User: The target is a GIY-YIG domain-containing protein from Bacteroidota: MKHFVYILFSETANKYYIGETNNLERRLEEHLSHFFENSFTKIAEDWELFLKIECKDIFEARKIERHIKKMKSKKYLENLKKYPEIIKKLKEK

The starting design is a 74-residue minibinder: DVSEAAVEAARALLRFSQSDEERRRIADGVVELFEENPGMSRRALGRVRLIASVRRHMGDDASARRLFDVLRRQ

Predicted starting complex, target first:
């Protein structure tokens, strides 16, 4: 079953959000509805999808999500978007 | 509430399986709502912005551009 790692960015908050899901459409609708009132959506109203990474399964998605969160680097996130080969190499490990 | 109606109409653009014609029709309707109703809420603008960014990421630049253009004019 395909999984996705997705990254949202808010310019006003200057913050990224990283998540994973097996159903990106439903997850984004949940964010739109403020279903999780204690979620990141409360701090800004200008969230945009920054990057979507399709993964073959949950194990690949969680590996990539953990790695991205560990880096804690806006520069790294910008490079992920600019240089797709970085993701390809992460998937190979 | 017109703001909520615009968001509800735009949510259809998150669906996985849509034809180009269907997406165009939905986007046109959303743009018309914004053009006819200046002063949409900031929350509605933010919601439509997220949806537009999803369309851009999915390669639907035409719909995304139209949505971003009307949002900019608000």
């Amino acid at each position: 079953m395909k999984h996705f790692v997705y990254i949202l960015f808010s310019e006003t908050a200057n913050k990224y959000y990283i998540g994973e899901t097996n159903n990106l459409e439903r997850r984004l609708e949940e964010h739109l509805s403020h279903f999780f009132e204690n979620s990141f959506t409360k701090i800004a109203e200008d969230w945009e999808l920054f990057l979507k990474i399709e993964c073959k399964d949950i194990f690949e998605a969680r590996k990539i999500e953990r790695h991205i969160k560990k880096m804690k680097s806006k520069k790294y996130l910008e490079n992920l978007k600019k240089y797709p080969e970085i993701i390809k190499k992460l998937k190979e490990k | 509430d017109v703001s909520e109606a615009a968001v509800e109409a735009a949510r259809a653009l998150l669906r996985f399986s849509q034809s180009d014609e269907e997406r165009r029709r939905i986007a046109d309707g959303v743009v018309e709502l914004f053009e006819e109703n200046p002063g949409m809420s900031r929350r509605a603008l933010g919601r439509v912005r997220l949806i537009a960014s999803v369309r851009r990421h999915m390669g639907d630049d035409a719909s995304a551009r139209r949505l971003f253009d009307v949002l900019r004019r608000q």

Where do they meet?

Expert: The site combines a target helix bearing E25, L28, E29 and L32 with a strand running from E48 to K52. Binder helix 1 and the following loop lie against that helix, while binder helix 3 covers L32 and follows the strand. The structures and effects on binding are all computed rather than measured, so they may be mistaken.

User: What does L14F do in binder helix 1?

Expert: The mutant ranks lower. Leucine rests against target L28 and E29, whereas phenylalanine meets E29 and L32, and binder R11 loses its salt bridge to E29. The larger ring may disturb its neighbour. L14 stays.

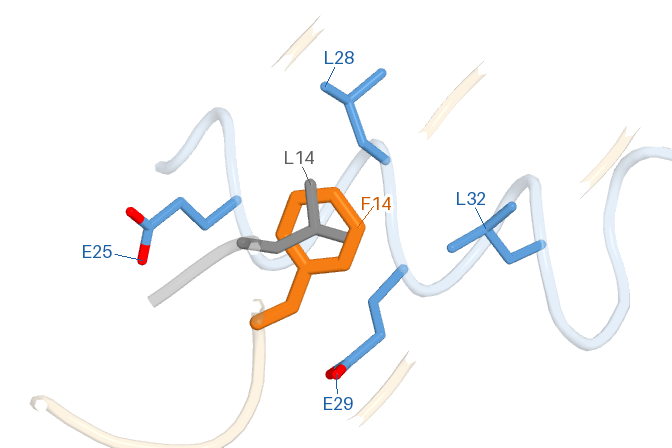
Binder L14F near target E25, L28, E29 and L32, with the old side chain gray, the new one orange and target residues blue. Here and below, any dashes link polar atoms that lie close in one sampled model; some don't hold up in repeat predictions, and the text doesn't count them.

User: And M58D in helix 3?

Expert: This is expected to be a stronger binder. Methionine simply lies against target K52, while aspartate forms a salt bridge with it, a likely source of the gain. Binder L14 also picks up target E25, and binder V54 leaves target L28. M58D enters the parent sequence, on which the next mutant is built.

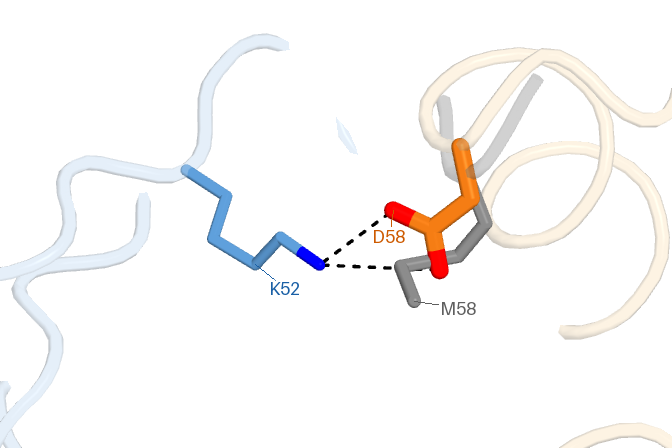
Binder M58D beside target K52.

User: What about L50R in the same helix?

Expert: It ranks far lower. Leucine sits against target L32 and E48, but the mutant cannot be placed reliably, so its contacts are unknown. Burying a charge beside hydrophobic L32 is probably costly. The parent sequence keeps leucine.

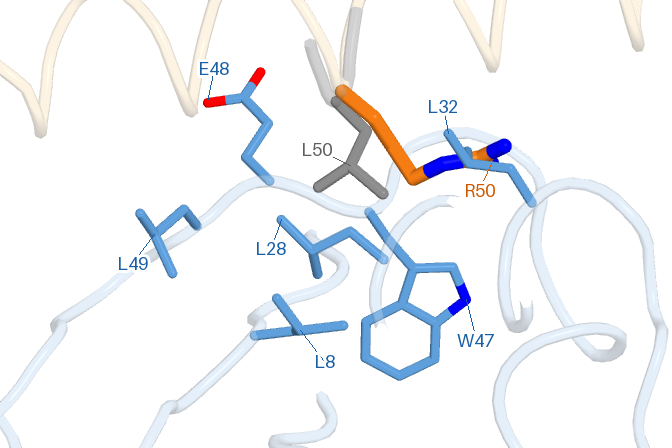
Binder L50R laid onto the earlier design's pose, near target L8, L28, L32 and E48.

User: How does F16P/H57Q fare?

Expert: The pair is superior by the score and is carried forward. In the binder loop, proline only grazes target E25, where phenylalanine rested. In helix 3, glutamine keeps histidine's contacts with target L49, L51 and K52, but its hydrogen bond moves from the backbone of K52 to that of L51. Binder R11 and L50 gain packing, while binder I51 loses contact with target L32 and binder R47 its hydrogen bond there. Neither replacement can be credited alone.

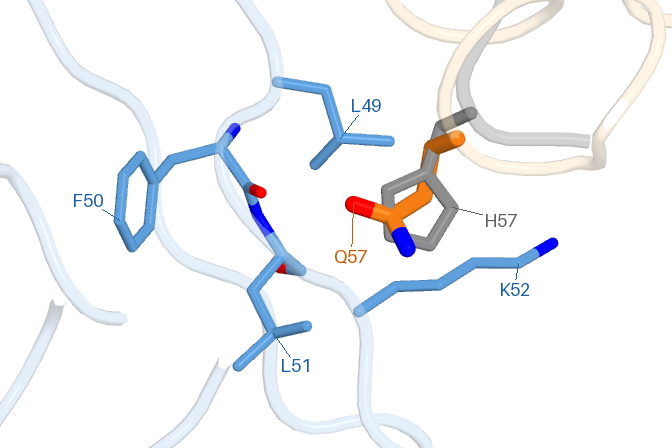
Binder H57Q beside target L49, F50, L51 and K52.

User: What happens with R15Y/R47K?

Expert: It ranks higher, and both replacements are kept. Binder loop residue R15 has no steady partner, whereas tyrosine lies against target E25 and E29 and hydrogen-bonds to E29. In helix 3, lysine retains arginine's contact with target L32, hydrogen-bonds to its backbone and reaches target F36. Binder I51 also regains L32. Either replacement, or both, could account for the gain.

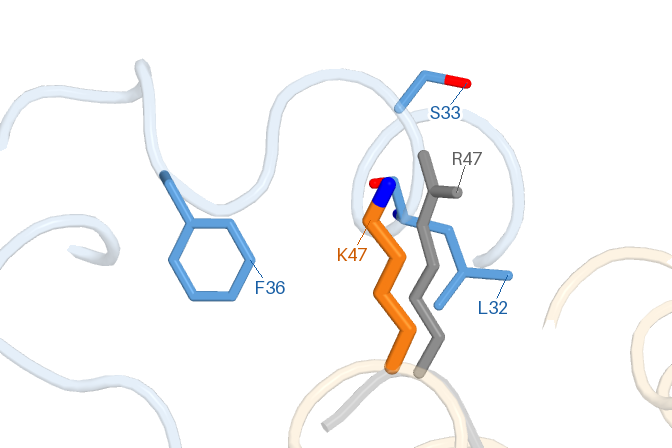
Binder R47K with target L32, S33 and F36.

User: And S53H/F68Y, in helices 3 and 4?

Expert: A much weaker binder is expected, so neither is kept. In the parent sequence, S53 hydrogen-bonds to the backbone of target L49, and both S53 and F68 touch target E48. The mutant has no dependable placement. Histidine may be too bulky so near the strand, though tyrosine could also contribute.

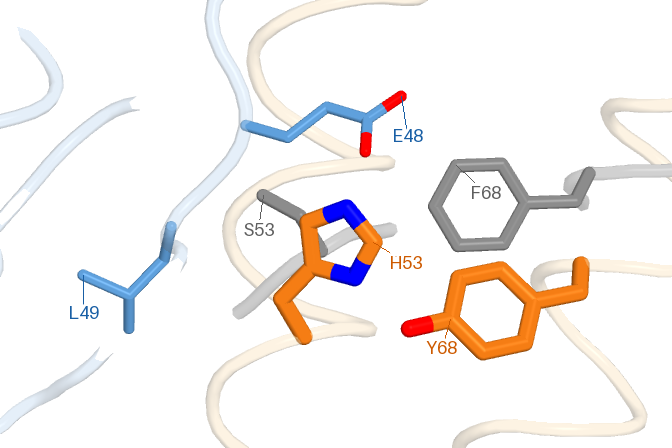
Binder S53H/F68Y near target E48 and L49.

User: What does L14F do in the current parent sequence?

Expert: Again it ranks lower, and leucine stays. The ring keeps target L28 and E29 and adds L32, but binder Y15 loses its packing and hydrogen bond with E29. In both backgrounds, the extra bulk seems to cost a neighbour its hold on that glutamate.

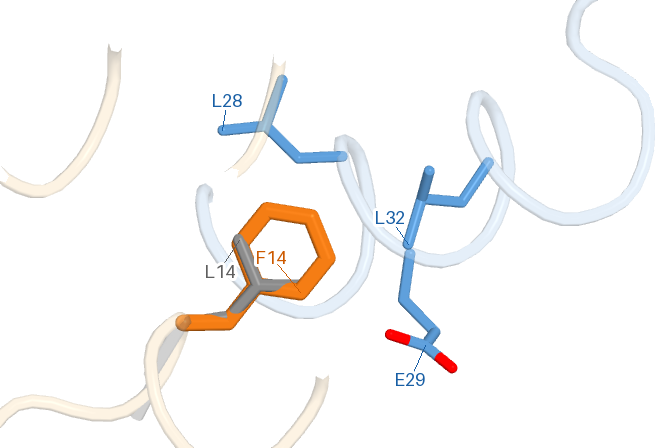
Binder L14F with target L28, E29 and L32.

User: How about V2E?

Expert: The rank is essentially unchanged. At the start of helix 1, neither valine nor glutamate makes steady contact with the target, which probably explains the indifference. V2 remains.

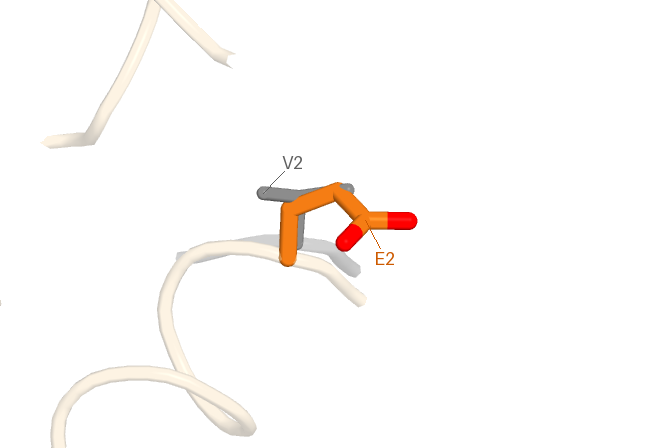
Binder V2E, with no target residue close enough to draw.

User: What comes of R11H/S53L?

Expert: It is far inferior by the score and is dropped. The replacements remove the arginine that pairs with target E29 and the serine that hydrogen-bonds to target L49, and no trustworthy arrangement emerges. Crowding at binder position 53 would fit both this mutant and the one containing S53H, but neither isolates it.

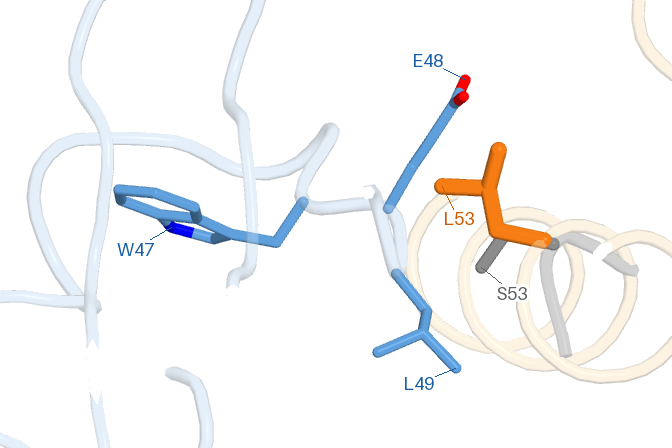
Binder S53L laid onto the earlier design's pose, near target W47, E48 and L49.

User: And L14R?

Expert: This mutant ranks far lower. Leucine nestles against target L28 and E29, while arginine merely brushes E25 and E29, and binder Y15 loses both glutamates. Despite the nearby negative charges, the position appears to suit a moderately sized hydrophobic side chain. L14 is retained.

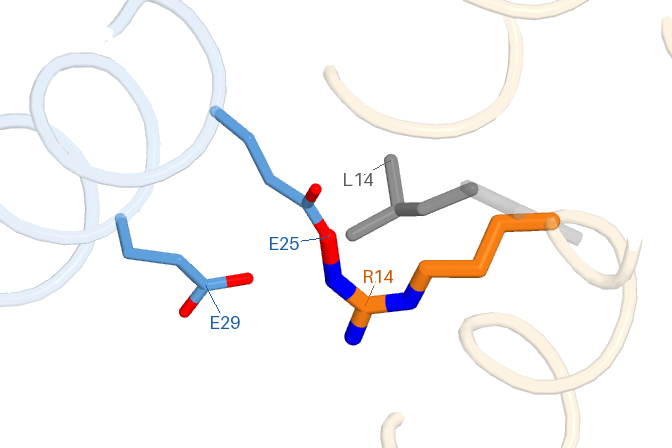
Binder L14R near target E25 and E29, with the old binder laid onto the new pose.

User: What does R49H do in helix 3?

Expert: It is expected to be a weaker binder, so arginine stays. Arginine lies along target D46 and E48 and forms a salt bridge with E48. The shorter, mostly neutral histidine touches only E48, with a hydrogen bond that is probably a poor substitute. Binder Q57 also loses its backbone hydrogen bond to the target, and binder F68 its contact with E48.

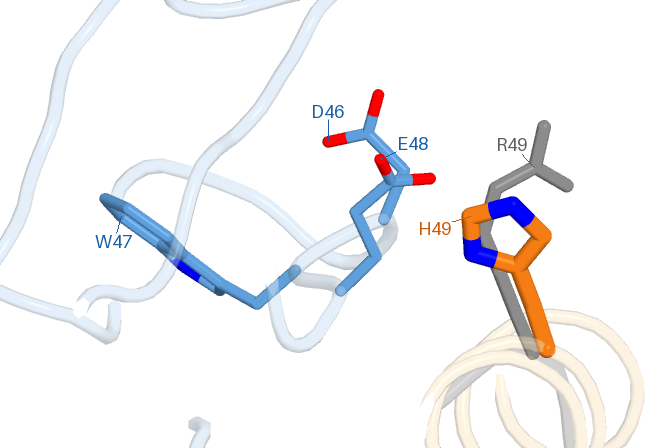
Binder R49H with target D46, W47 and E48.

User: How does Q57M compare?

Expert: It ranks about level with the parent sequence, which keeps glutamine. Methionine gives up the hydrogen bond to the backbone of target L51 but adds target F50 to its contacts with L49, L51 and K52. Broader packing may offset the missing bond.

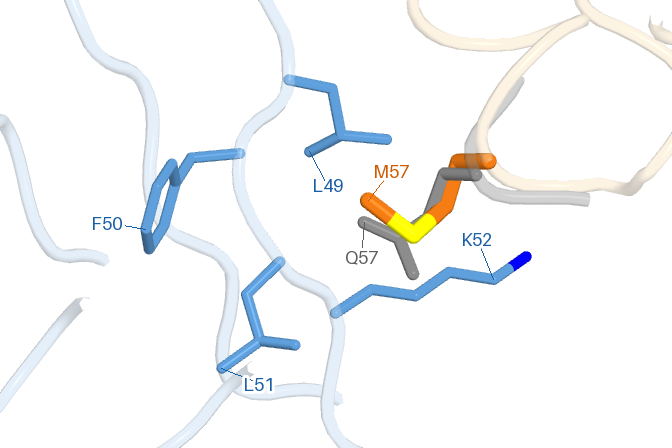
Binder Q57M along target L49, F50, L51 and K52.

User: What about L50F?

Expert: The mutant ranks higher and becomes the parent sequence. Leucine here contacts target L32, F35 and E48; phenylalanine keeps these and also reaches target L8 and L28. The ring seems to fill a hydrophobic hollow more completely, consistent with arginine's poor showing there. Binder V54 regains target L28 and binder L14 shifts from L28 to L32, although binder Y15 lets go of target E29.

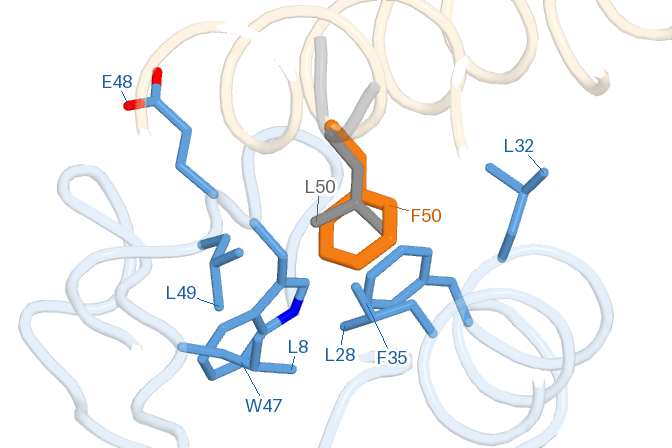
Binder L50F among target L8, L28, L32, F35 and E48.

User: And R49P?

Expert: By the score it is far inferior, and it is discarded. Proline still touches target E48 but loses the salt bridge and the contact with target D46. Binder K47 also loses target F36, and binder F50 loses target L8. Proline lacks a backbone amide hydrogen and may distort helix 3, which could explain a steeper fall than with histidine.

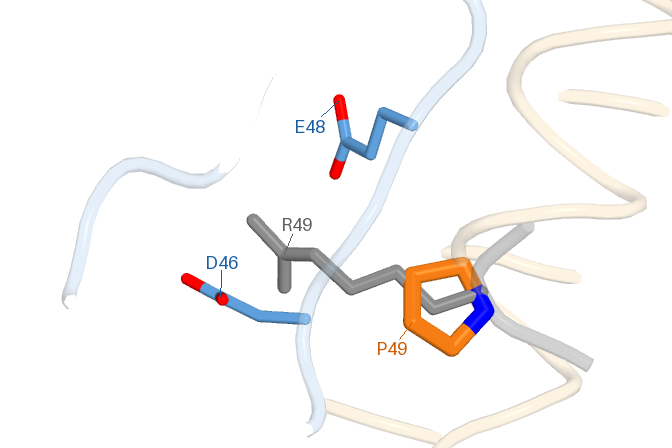
Binder R49P beside target D46 and E48.

User: What is the result of S53T/Q57E?

Expert: It ranks lower, and neither replacement is adopted. Threonine preserves serine's contacts, including the hydrogen bond to target L49. In the current parent sequence, Q57 hydrogen-bonds to the backbone of target F50 and K52; glutamate trades those bonds and contact with target L51 for a salt bridge to target K81. Its inability to donate hydrogen bonds may matter, but binder R49 also loses packing, and the two replacements cannot be separated.

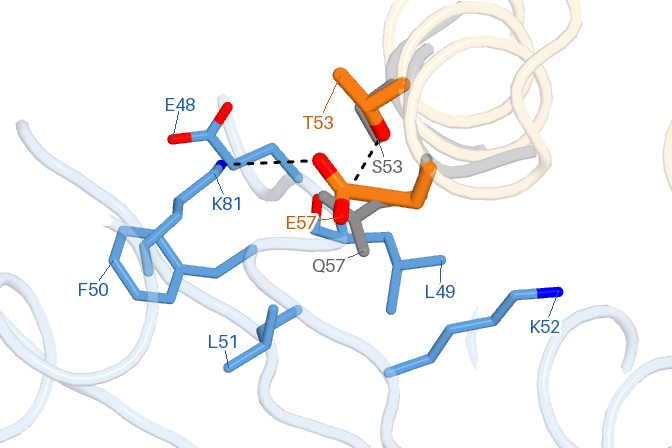
Binder S53T/Q57E with target E48 through K52 and K81.

User: How does R43L fare in helix 3?

Expert: A weaker binder is expected, so R43 stays. Both side chains rest on target F36. Binder K47 loses F36 and binder L14 loses target L32, but other contacts appear, so the contacts give no clear explanation.

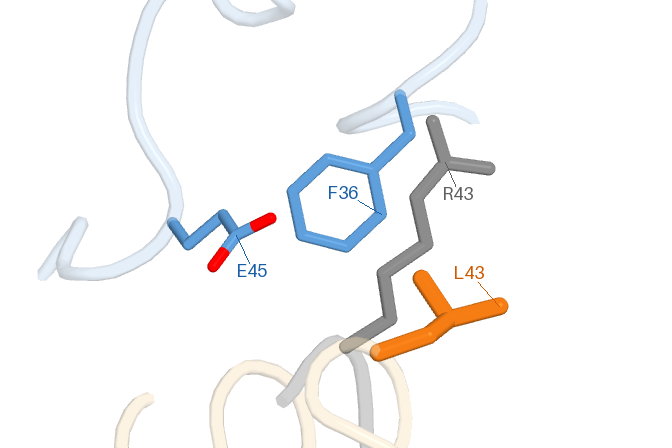
Binder R43L near target F36 and E45.

User: And R43K?

Expert: It is comparable by the score, and the parent sequence is unchanged. Lysine meets target F36 as arginine does. Set beside the leucine result, this suggests that a long, positively charged side chain suits the position.

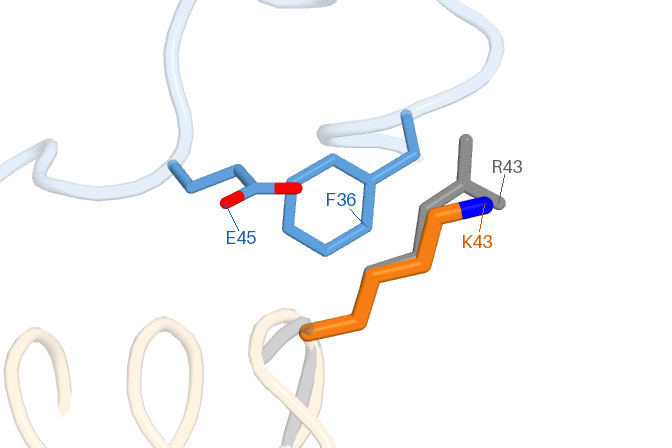
Binder R43K near target F36 and E45.

User: Which design is best overall?

Expert: The one carrying R15Y/F16P/R47K/L50F/H57Q/M58D, which ranks far higher than the start and has a confidently predicted interface: DVSEAAVEAARALLYPSQSDEERRRIADGVVELFEENPGMSRRALGKVRFIASVRRQDGDDASARRLFDVLRRQ

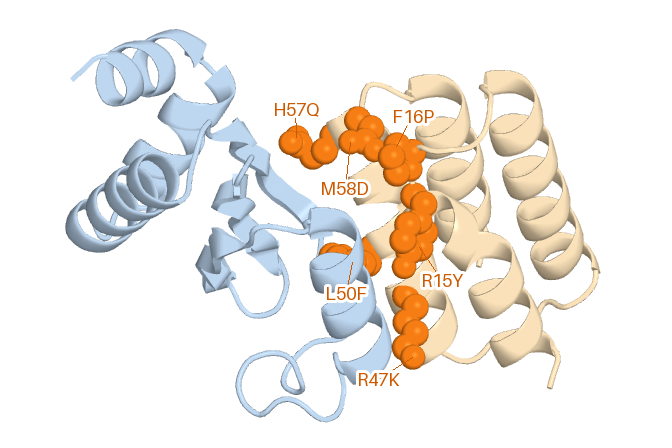
The final complex, with the target pale blue, the binder pale orange and side chains that differ from the start as orange spheres.

User: What does this target want from a binder?

Expert: The predictions favor a hydrophobic centre bordered by complementary charges, mostly supplied by helix 3. Phenylalanine at binder position 50 covers target L8, L28, L32 and F35, supported by binder I51, V54 and L14. Around it, binder R11 pairs with target E29, binder R49 and R56 with target E48, and binder D58 with target K52. Arginine or lysine at binder position 43 suits the spot beside target F36.

Along the target strand, the predictions favor a small serine at binder position 53 and glutamine at 57, both hydrogen-bonding to the backbone, though methionine at 57 does about as well. Binder Y15, P16 and K47 are favored too, but only as members of paired replacements.

They disfavor arginine at binder positions 14 and 50, phenylalanine at 14, leucine at 43, and histidine or especially proline at 49. Bulky side chains at 53 are probably best avoided as well, although that evidence comes only from double mutants.